A binder to this site on ribosome-binding factor A, from the Patescibacteria group, faces three kinds of chemistry side by side: an acidic loop, a strand with exposed backbone groups, and helices that mix hydrophobic and charged side chains. The binder here is a nanobody. All structures and effects on binding come from computation, and none has been measured.

Target sequence: MPYRLAKTNELIKQELGKIIFREEEFGQGILLTILDVKSSVNLRDAAITISVLPSLKGEEVLKQLTARIGFLQHQLNKTLNMHPVPRIRFVLNNTKETSQNLDILLNKLKSEDVHD

Starting nanobody: QVQLQESGGGLVAAGGSLRLSCAASGNISSFNRMGWYRQAPGKERELVASILGSGRTNYADSVKGRFTISRDNAKNTVYLAMASLKPEDTAVYYCAAARNYRGSGGFILGGEVDYWGQGTQVTVSS

Computed backbone of the complex, before any changes:
């Protein structure tokens, strides 16, 4: 992978994660994960692969993020100091996870608490 | 530590209006979302309205167009203006302070309420 593509994918993942963390509201107990960012070689487009737990909420979260994609893109453009900034789109890859581990993951995330 | 104090509840006739207030004190800087929940007898607590630090709002479908959430940052106070009240709006209303959580590896956990107020009763008579 070209160095520019790998750096761009990682920057998008980090900055988009911060933007979604600050600006989006999900129902209680919904876990969103940005699994992967894949930009085209010309940096025109980027696919953002997400997963959602519980999986039954996956389409709802995808619909919310897609409906707000103009806002998310605008925030991303302001944060990334690069030209071009890839045009993002979300793709749902709904990975199964057992519900018995959700409380443990919840406590781990709260203890890690990453601030901006 | 955050303390939340609700006020403004009471008895009102159907079609009437009330304004709930929630005064927040303590270290609230890390909580990006304030909200109102309600719990009717025999039912689970449900989200009514929320407001982000940015001012973005969200409403339950059952109250859209009738309720308005707002905040006064100078007073650390969140309001719920309730209009066109119906008997089914009868419940204890709780103020809540909530945040998303973010972990390494791209995890974002949403909607966790860390602090609740004691609740204020709203009763809508027919």
């Amino acid at each position: 992978m070209p160095y520019r593509l790998a750096k761009t994918n990682e920057l998008i993942k980090q900055e988009l994660g911060k933007i979604i963390f600050r600006e989006e509201e999900f129902g209680q107990g919904i876990l969103l994960t940005i699994l992967d960012v894949k930009s085209s070689v010309n940096l025109r487009d980027a696919a953002i692969t997400i997963s959602v737990l519980p999986s039954l909420k996956g389409e709802e979260v995808l619909k919310q993020l897609t409906a707000r994609i103009g806002f998310l893109q605008h925030q991303l453009n302001k944060t990334l100091n690069m030209h071009p900034v890839p045009r993002i789109r979300f793709v749902l890859n709904n990975t199964k996870e057992t519900s018995q581990n959700l409380d443990i993951l919840l406590n781990k995330l709260k203890s890690e608490d990453v601030h901006d | 530590q955050v303390q939340l104090q609700e006020s403004g509840g009471g008895l009102v006739a159907a079609g009437g209006s009330l304004r709930l207030s929630c005064a927040a004190s303590g270290n609230i800087s890390s909580f990006n979302r304030m909200g109102w929940y309600r719990q009717a007898p025999g039912k689970e607590r449900e989200l009514v309205a929320s407001i982000l630090g940015s001012g973005r709002t969200n409403y339950a479908d059952s109250v859209k167009g009738r309720f308005t959430i707002s905040r006064d940052n100078a007073k650390n106070t969140v309001y719920l203006a309730m209009a066109s009240l119906k008997p089914e709006d009868t419940a204890v209303y709780y103020c809540a302070a909530a945040r998303n959580y973010r972990g390494s590896g791209g995890f974002i956990l949403g909607g966790e309420v860390d602090y609740w107020g004691q609740g204020t009763q709203v009763t809508v008579s027919s």

Numbering is sequential along each chain, not by an antibody scheme, and residues belong to the nanobody unless labelled as the target's. Each design is made from and compared with the reference, the best design so far. At the start, CDR3 residues 106 to 110 run along the target strand, while CDR1 and CDR2 meet the acidic loop.

Tryptophan in place of Tyr101 is predicted to be deleterious. This CDR3 tyrosine rests against target Leu109, Lys110 and Asp113, at the end of a helix. The larger indole may not fit there, but the design has no reliably modelled complex in which to check.

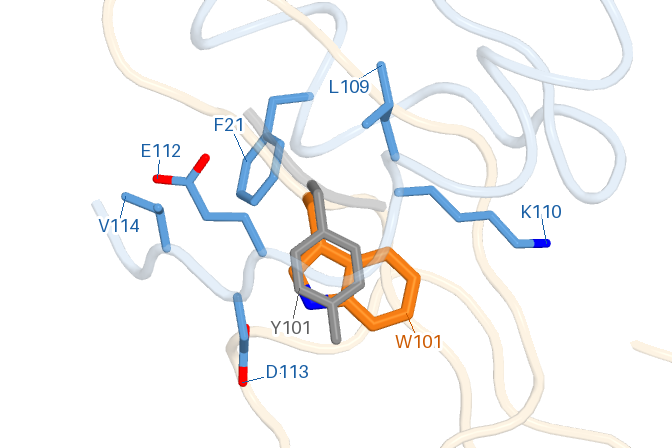
Tryptophan in place of Tyr101, with the old side chain gray, the new one orange and target residues, including Leu109, Lys110 and Asp113, blue. In every panel, a dashed line is a polar contact in that particular model; the description keeps to bonds found in a majority of the models.

Methionine in place of Tyr101, with glutamine in place of Gly106, is predicted to be strongly deleterious. In the reference, Gly106 makes a main-chain hydrogen bond with target Ile34. Losing the aromatic ring at 101 or crowding this backbone pairing could each be responsible; the new binding geometry is too uncertain to say.

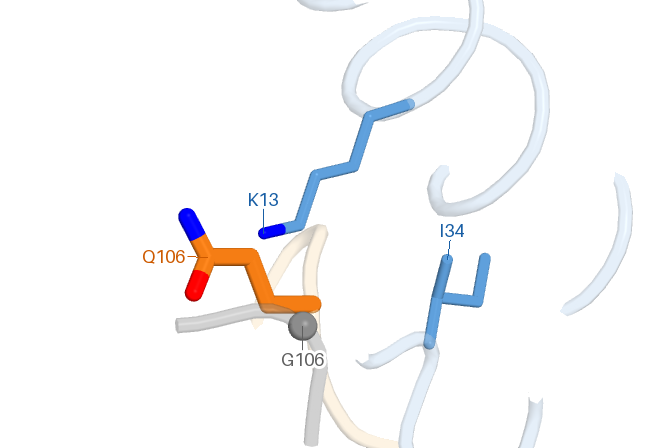
Glutamine in place of Gly106, near target Lys13 and Ile34.

A design with lysine in place of Arg99 and glycine in place of Asp114 is predicted to be deleterious. The original CDR3 residues form salt bridges with target Asp113 and Lys110, respectively. Lysine keeps the charge with less reach, and glycine has no charge at all, so weaker ion pairing is plausible, although no dependable structure supports this.

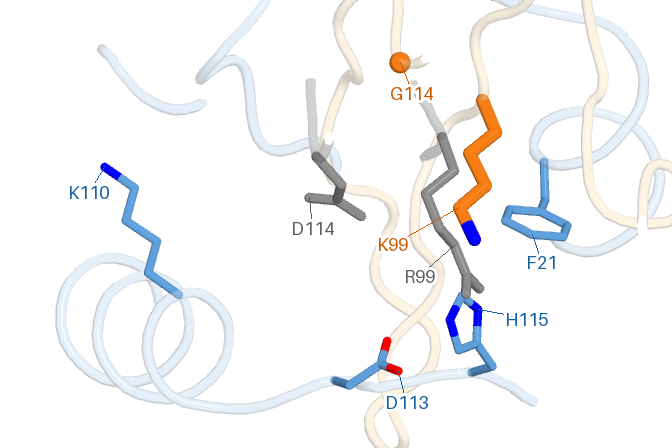
Lysine in place of Arg99 and glycine in place of Asp114, with target Lys110 and Asp113.

Glutamate in place of Ser50 and tryptophan in place of Arg56 are together predicted to be highly deleterious. In CDR2, Ser50 hydrogen-bonds to target Glu25, while Arg56 engages target Glu24 and the backbone of target Glu23, despite lying close to target Arg68. The new contacts are unresolved, but adding an acid and removing a base probably suits this acidic loop poorly.

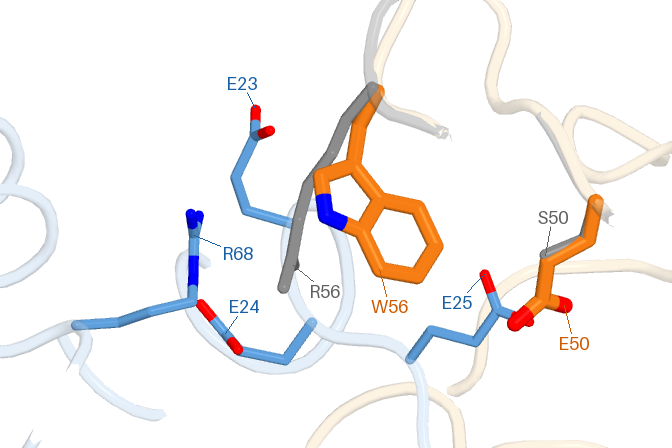
Glutamate in place of Ser50 and tryptophan in place of Arg56, overlaid on the earlier pose with target Glu23, Glu24, Glu25 and Arg68.

Combining histidine in place of Ser50 with valine in place of Gly110 is predicted to be deleterious. The serine hydroxyl that meets target Glu25 disappears, and a β-branched residue enters where the main chain pairs with target Gly29 and Ile30. The nanobody cannot be placed with confidence, and neither replacement can be singled out.

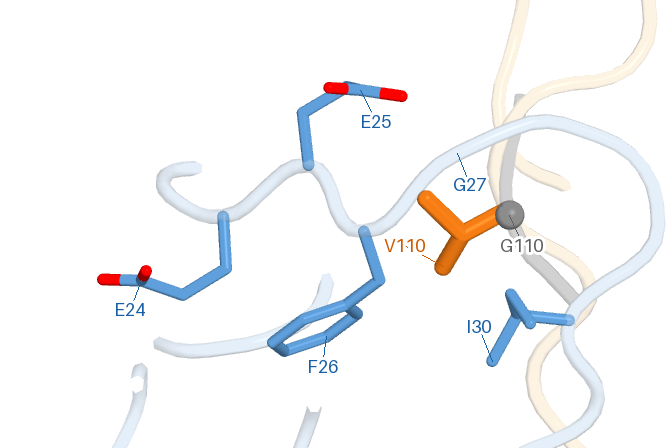
Valine in place of Gly110, beside target Glu25, Phe26 and Ile30.

Glutamine in place of Glu112 is predicted to be strongly beneficial. The CDR3 glutamate hydrogen-bonds to the backbone of target Gly29 and touches target Leu106 and Lys110; glutamine keeps only the leucine contact. Elsewhere, Tyr101 gains packing with target Leu106 and Ile108 with target Phe21, while Arg56 and Gly110 each lose a hydrogen bond. A neutral amide may be easier to bury against leucine, and less repelled by the acidic loop. This design becomes the reference.

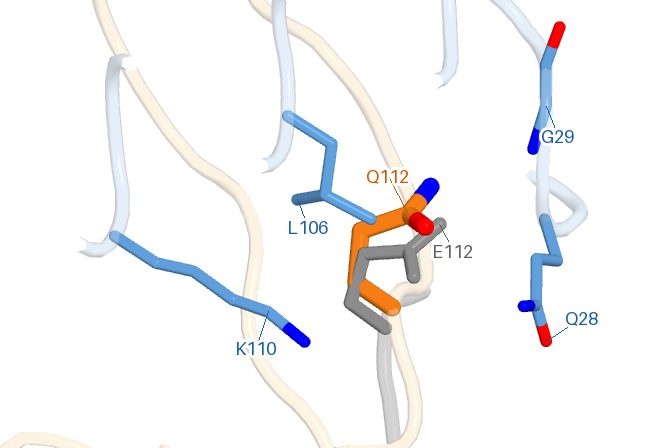
Glutamine in place of Glu112, among target Gln28, Gly29, Leu106 and Lys110.

With asparagine in place of Leu109, the predicted effect is strongly deleterious. The leucine lies against target Leu31 and Leu106, bridging strand and helix. No trustworthy pose emerges, but a short polar amide is likely a poor match for that hydrophobic surface.

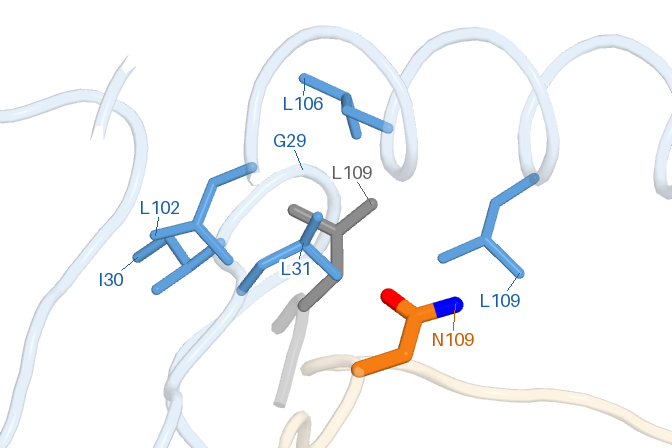
Asparagine in place of Leu109, with target Leu31, Leu106 and Leu109.

Asparagine in place of Leu109, now with tyrosine in place of Gly110, is predicted to be deleterious. The nanobody shifts, and Asn109 reaches target Leu31 but not target Leu106. Tyr110 keeps the main-chain bond to target Ile30, lies against target Glu24, Glu25, Phe26, Ile30 and Leu32, and hydrogen-bonds to the backbone of target Ile20. The penalty is smaller than with asparagine alone, suggesting that the tyrosine partly compensates. The reference stays unchanged.

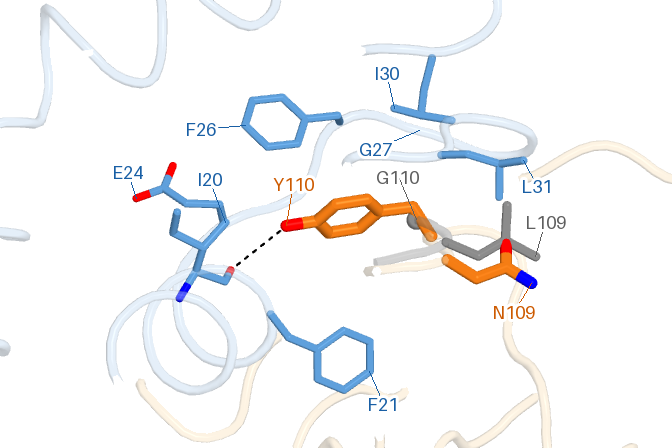
Asparagine in place of Leu109 and tyrosine in place of Gly110, with target Ile20, Phe26, Ile30 and Leu31.

In CDR1, glutamate in place of Asn32 is predicted to be highly deleterious. The asparagine hydrogen-bonds to the backbone of target Arg22, whereas glutamate merely rests against target Phe21 and Arg22. The pose moves, and Ser50 loses its bond to target Glu25. A carboxylate cannot donate a hydrogen bond and brings negative charge toward the acidic loop, either of which could matter.

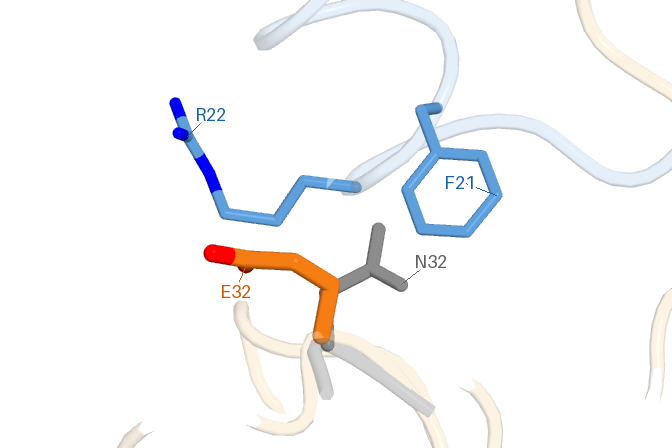
Glutamate in place of Asn32, near target Phe21 and Arg22, with the old binder superposed on the new pose.

Tyrosine in place of Arg33, paired with glycine in place of Ser50, is predicted to be strongly deleterious. Both original side chains hold target Glu25, by a salt bridge and a hydrogen bond respectively. The resulting complex is uncertain, but that carboxylate may be left short of partners.

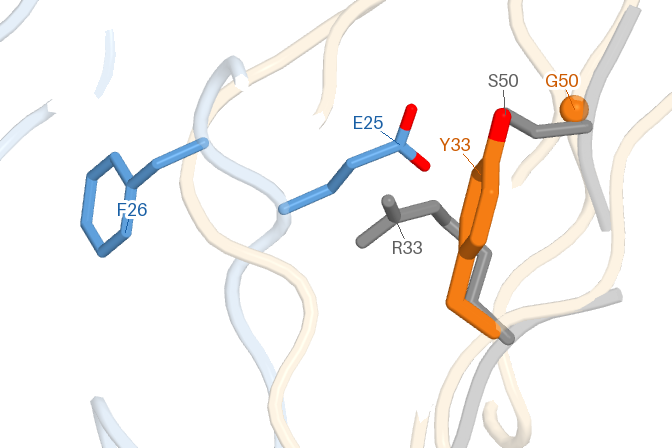
Tyrosine in place of Arg33 and glycine in place of Ser50, overlaid on the earlier pose with target Glu25 and Phe26.

Isoleucine in place of Phe107, paired with tyrosine in place of Gly110, is predicted to be beneficial. Position 107 trades target Leu31 and Thr33 on the strand for target Leu105 and Leu109 on the helix. Where glycine offers only a main-chain bond to target Ile30, Tyr110 pairs with both target Gly29 and Ile30 and settles against target Glu25, Phe26, Ile30 and Leu32, apparently filling unused space.

The polar contacts also rearrange. Ser50 releases target Glu25 and Asn32 takes it up, Arg33 bonds to the backbone of target Phe26, and framework Tyr37 bonds to target Gln28. The comparison of the two Asn109 designs suggests that tyrosine helps, but the isoleucine's share is unknown. Both replacements join Gln112 in the new reference.

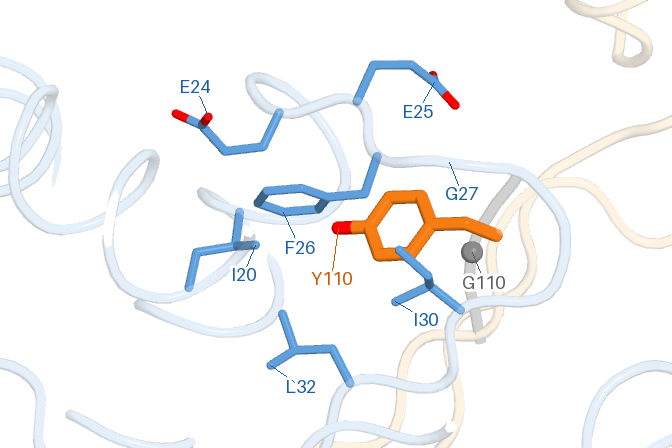
Tyrosine in place of Gly110, among target Glu25, Phe26, Ile30 and Leu32.

For histidine in place of Gly106 with valine in place of Ile108, the prediction is strongly deleterious. Both positions keep their main-chain bonds, and histidine adds contact with target Lys13. Ile108, however, packs against target Ile20, Phe21 and Leu32, while valine meets target Gly17 and Phe21. The nanobody shifts, breaking the newly gained bonds of Asn32, Arg33 and Tyr37. Added bulk at 106 or reduced filling at 108 could be the cause.

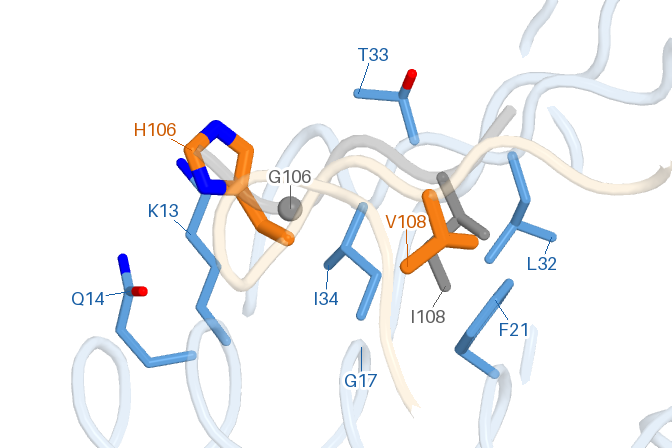
Histidine in place of Gly106 and valine in place of Ile108, with target Lys13, Gly17, Phe21, Leu32 and Ile34.

Phenylalanine in place of Leu52 is predicted to be highly deleterious. Either side chain at this CDR2 position touches target Glu25. Tyr110 gains a bond to the backbone of target Ile20, but Asn32, Arg33 and Ser104 lose hydrogen bonds to target Glu25, Phe26 and Glu112, respectively. The ring may disturb the fit around the acidic loop.

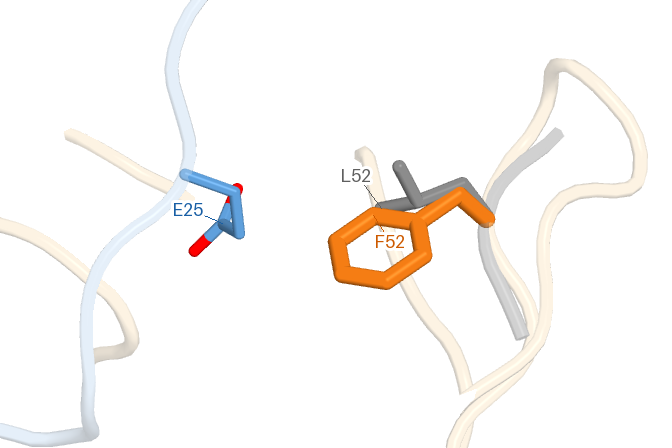
Phenylalanine in place of Leu52, beside target Glu25, with the old binder superposed on the new pose.

A strongly deleterious effect is predicted for asparagine in place of Gly111. This CDR3 glycine only grazes target Gln28 and Gly29, whereas asparagine bonds to the backbone of target Phe26 and Gly27 and pairs its main chain with target Gly29 and Ile30. Meanwhile, Asn32 and Asn100 lose their bonds to target Glu25, and Arg33 its bond to target Phe26. The new hydrogen bonds seem to displace more useful ones.

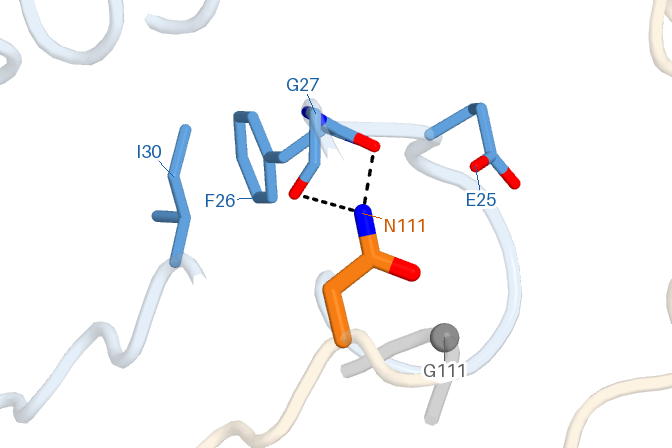
Asparagine in place of Gly111, near target Glu25, Phe26, Gly27 and Ile30, with the old binder superposed on the new pose.

Valine in place of Ile107 is predicted to be strongly deleterious. Valine retains contact with target Leu105 and Leu109 and adds target Leu31, so its own contacts do not explain the result. The cost may be indirect, since Ile108 loses packing with target Leu32 and Asn32 its bond to target Glu25.

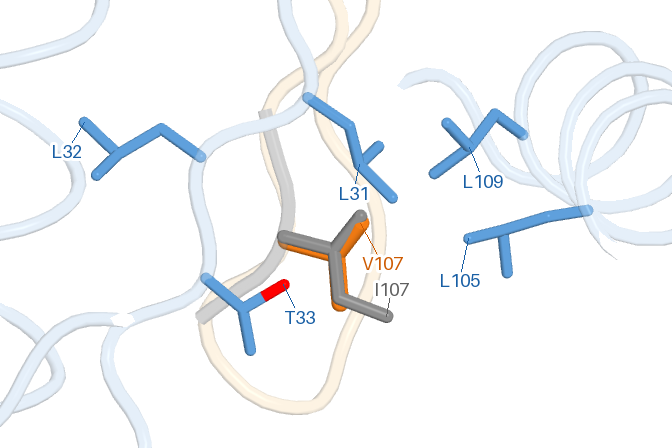
Valine in place of Ile107, with target Leu31, Leu32, Leu105 and Leu109.

Aspartate in place of Leu52 is predicted to be deleterious. Packing against target Glu25 gives way to a close approach between two carboxylates, which probably repel each other.

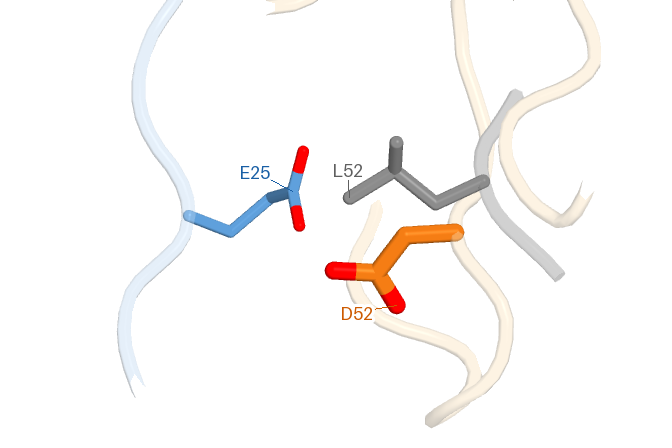
Aspartate in place of Leu52, beside target Glu25.

Together, threonine in place of Leu52 and leucine in place of Val113 are predicted to be highly deleterious. Position 52 moves from target Glu25 to target Glu23, while position 113 in CDR3 only brushes target Gln28 either way. Asn32, Arg33 and Ser104 lose the same bonds as in the Phe52 design, although the two replacements' effects cannot be separated here.

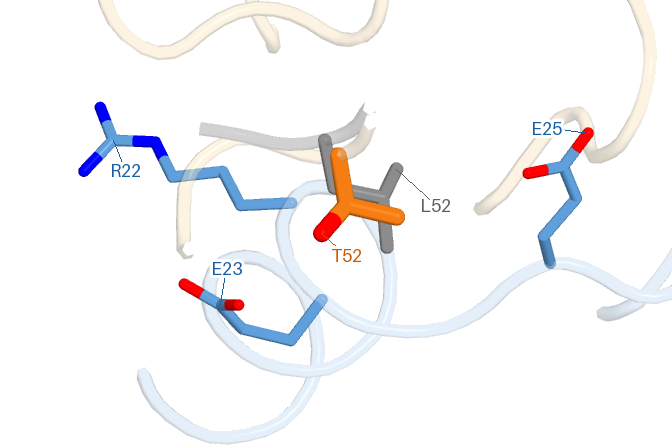
Threonine in place of Leu52, near target Arg22, Glu23 and Glu25, with the old binder superposed on the new pose.

The best design overall has isoleucine in place of Phe107, tyrosine in place of Gly110 and glutamine in place of Glu112. Relative to the start, the combination is predicted to be strongly beneficial, and its interface is modelled with confidence.

Final nanobody: QVQLQESGGGLVAAGGSLRLSCAASGNISSFNRMGWYRQAPGKERELVASILGSGRTNYADSVKGRFTISRDNAKNTVYLAMASLKPEDTAVYYCAAARNYRGSGGIILYGQVDYWGQGTQVTVSS

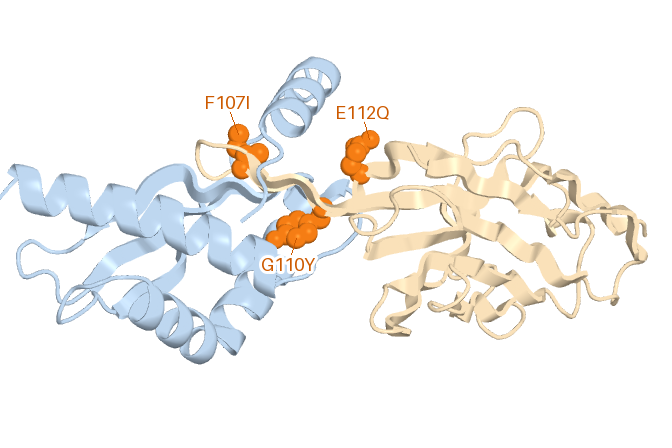
The whole final complex, with the target pale blue, the nanobody pale orange and side chains that differ from the start as orange spheres.

The predictions favor a CDR3 that pairs its backbone with the target strand through positions 106, 108 and 110 and covers the neighbouring hydrophobic surface. The preferred combination is glycine at 106, isoleucine at 107 and 108, leucine at 109 and tyrosine at 110. Along the target helix, it includes aromatic Tyr101, a neutral amide at 112 against target Leu106, and Asp114 paired with target Lys110. At the acidic loop, the predictions favor hydrogen-bond donors and positive charge: Asn32, Asn100 and Arg33 surround target Glu25, with Leu52 packed alongside.

They disfavor acids near that loop, a polar residue at 109, a shorter side chain at 107, larger rings at 52 or 101, and asparagine at 111. Extra contacts are a poor guide on their own, since several designs that add them while disturbing the network around target Glu25 are predicted to bind much less well.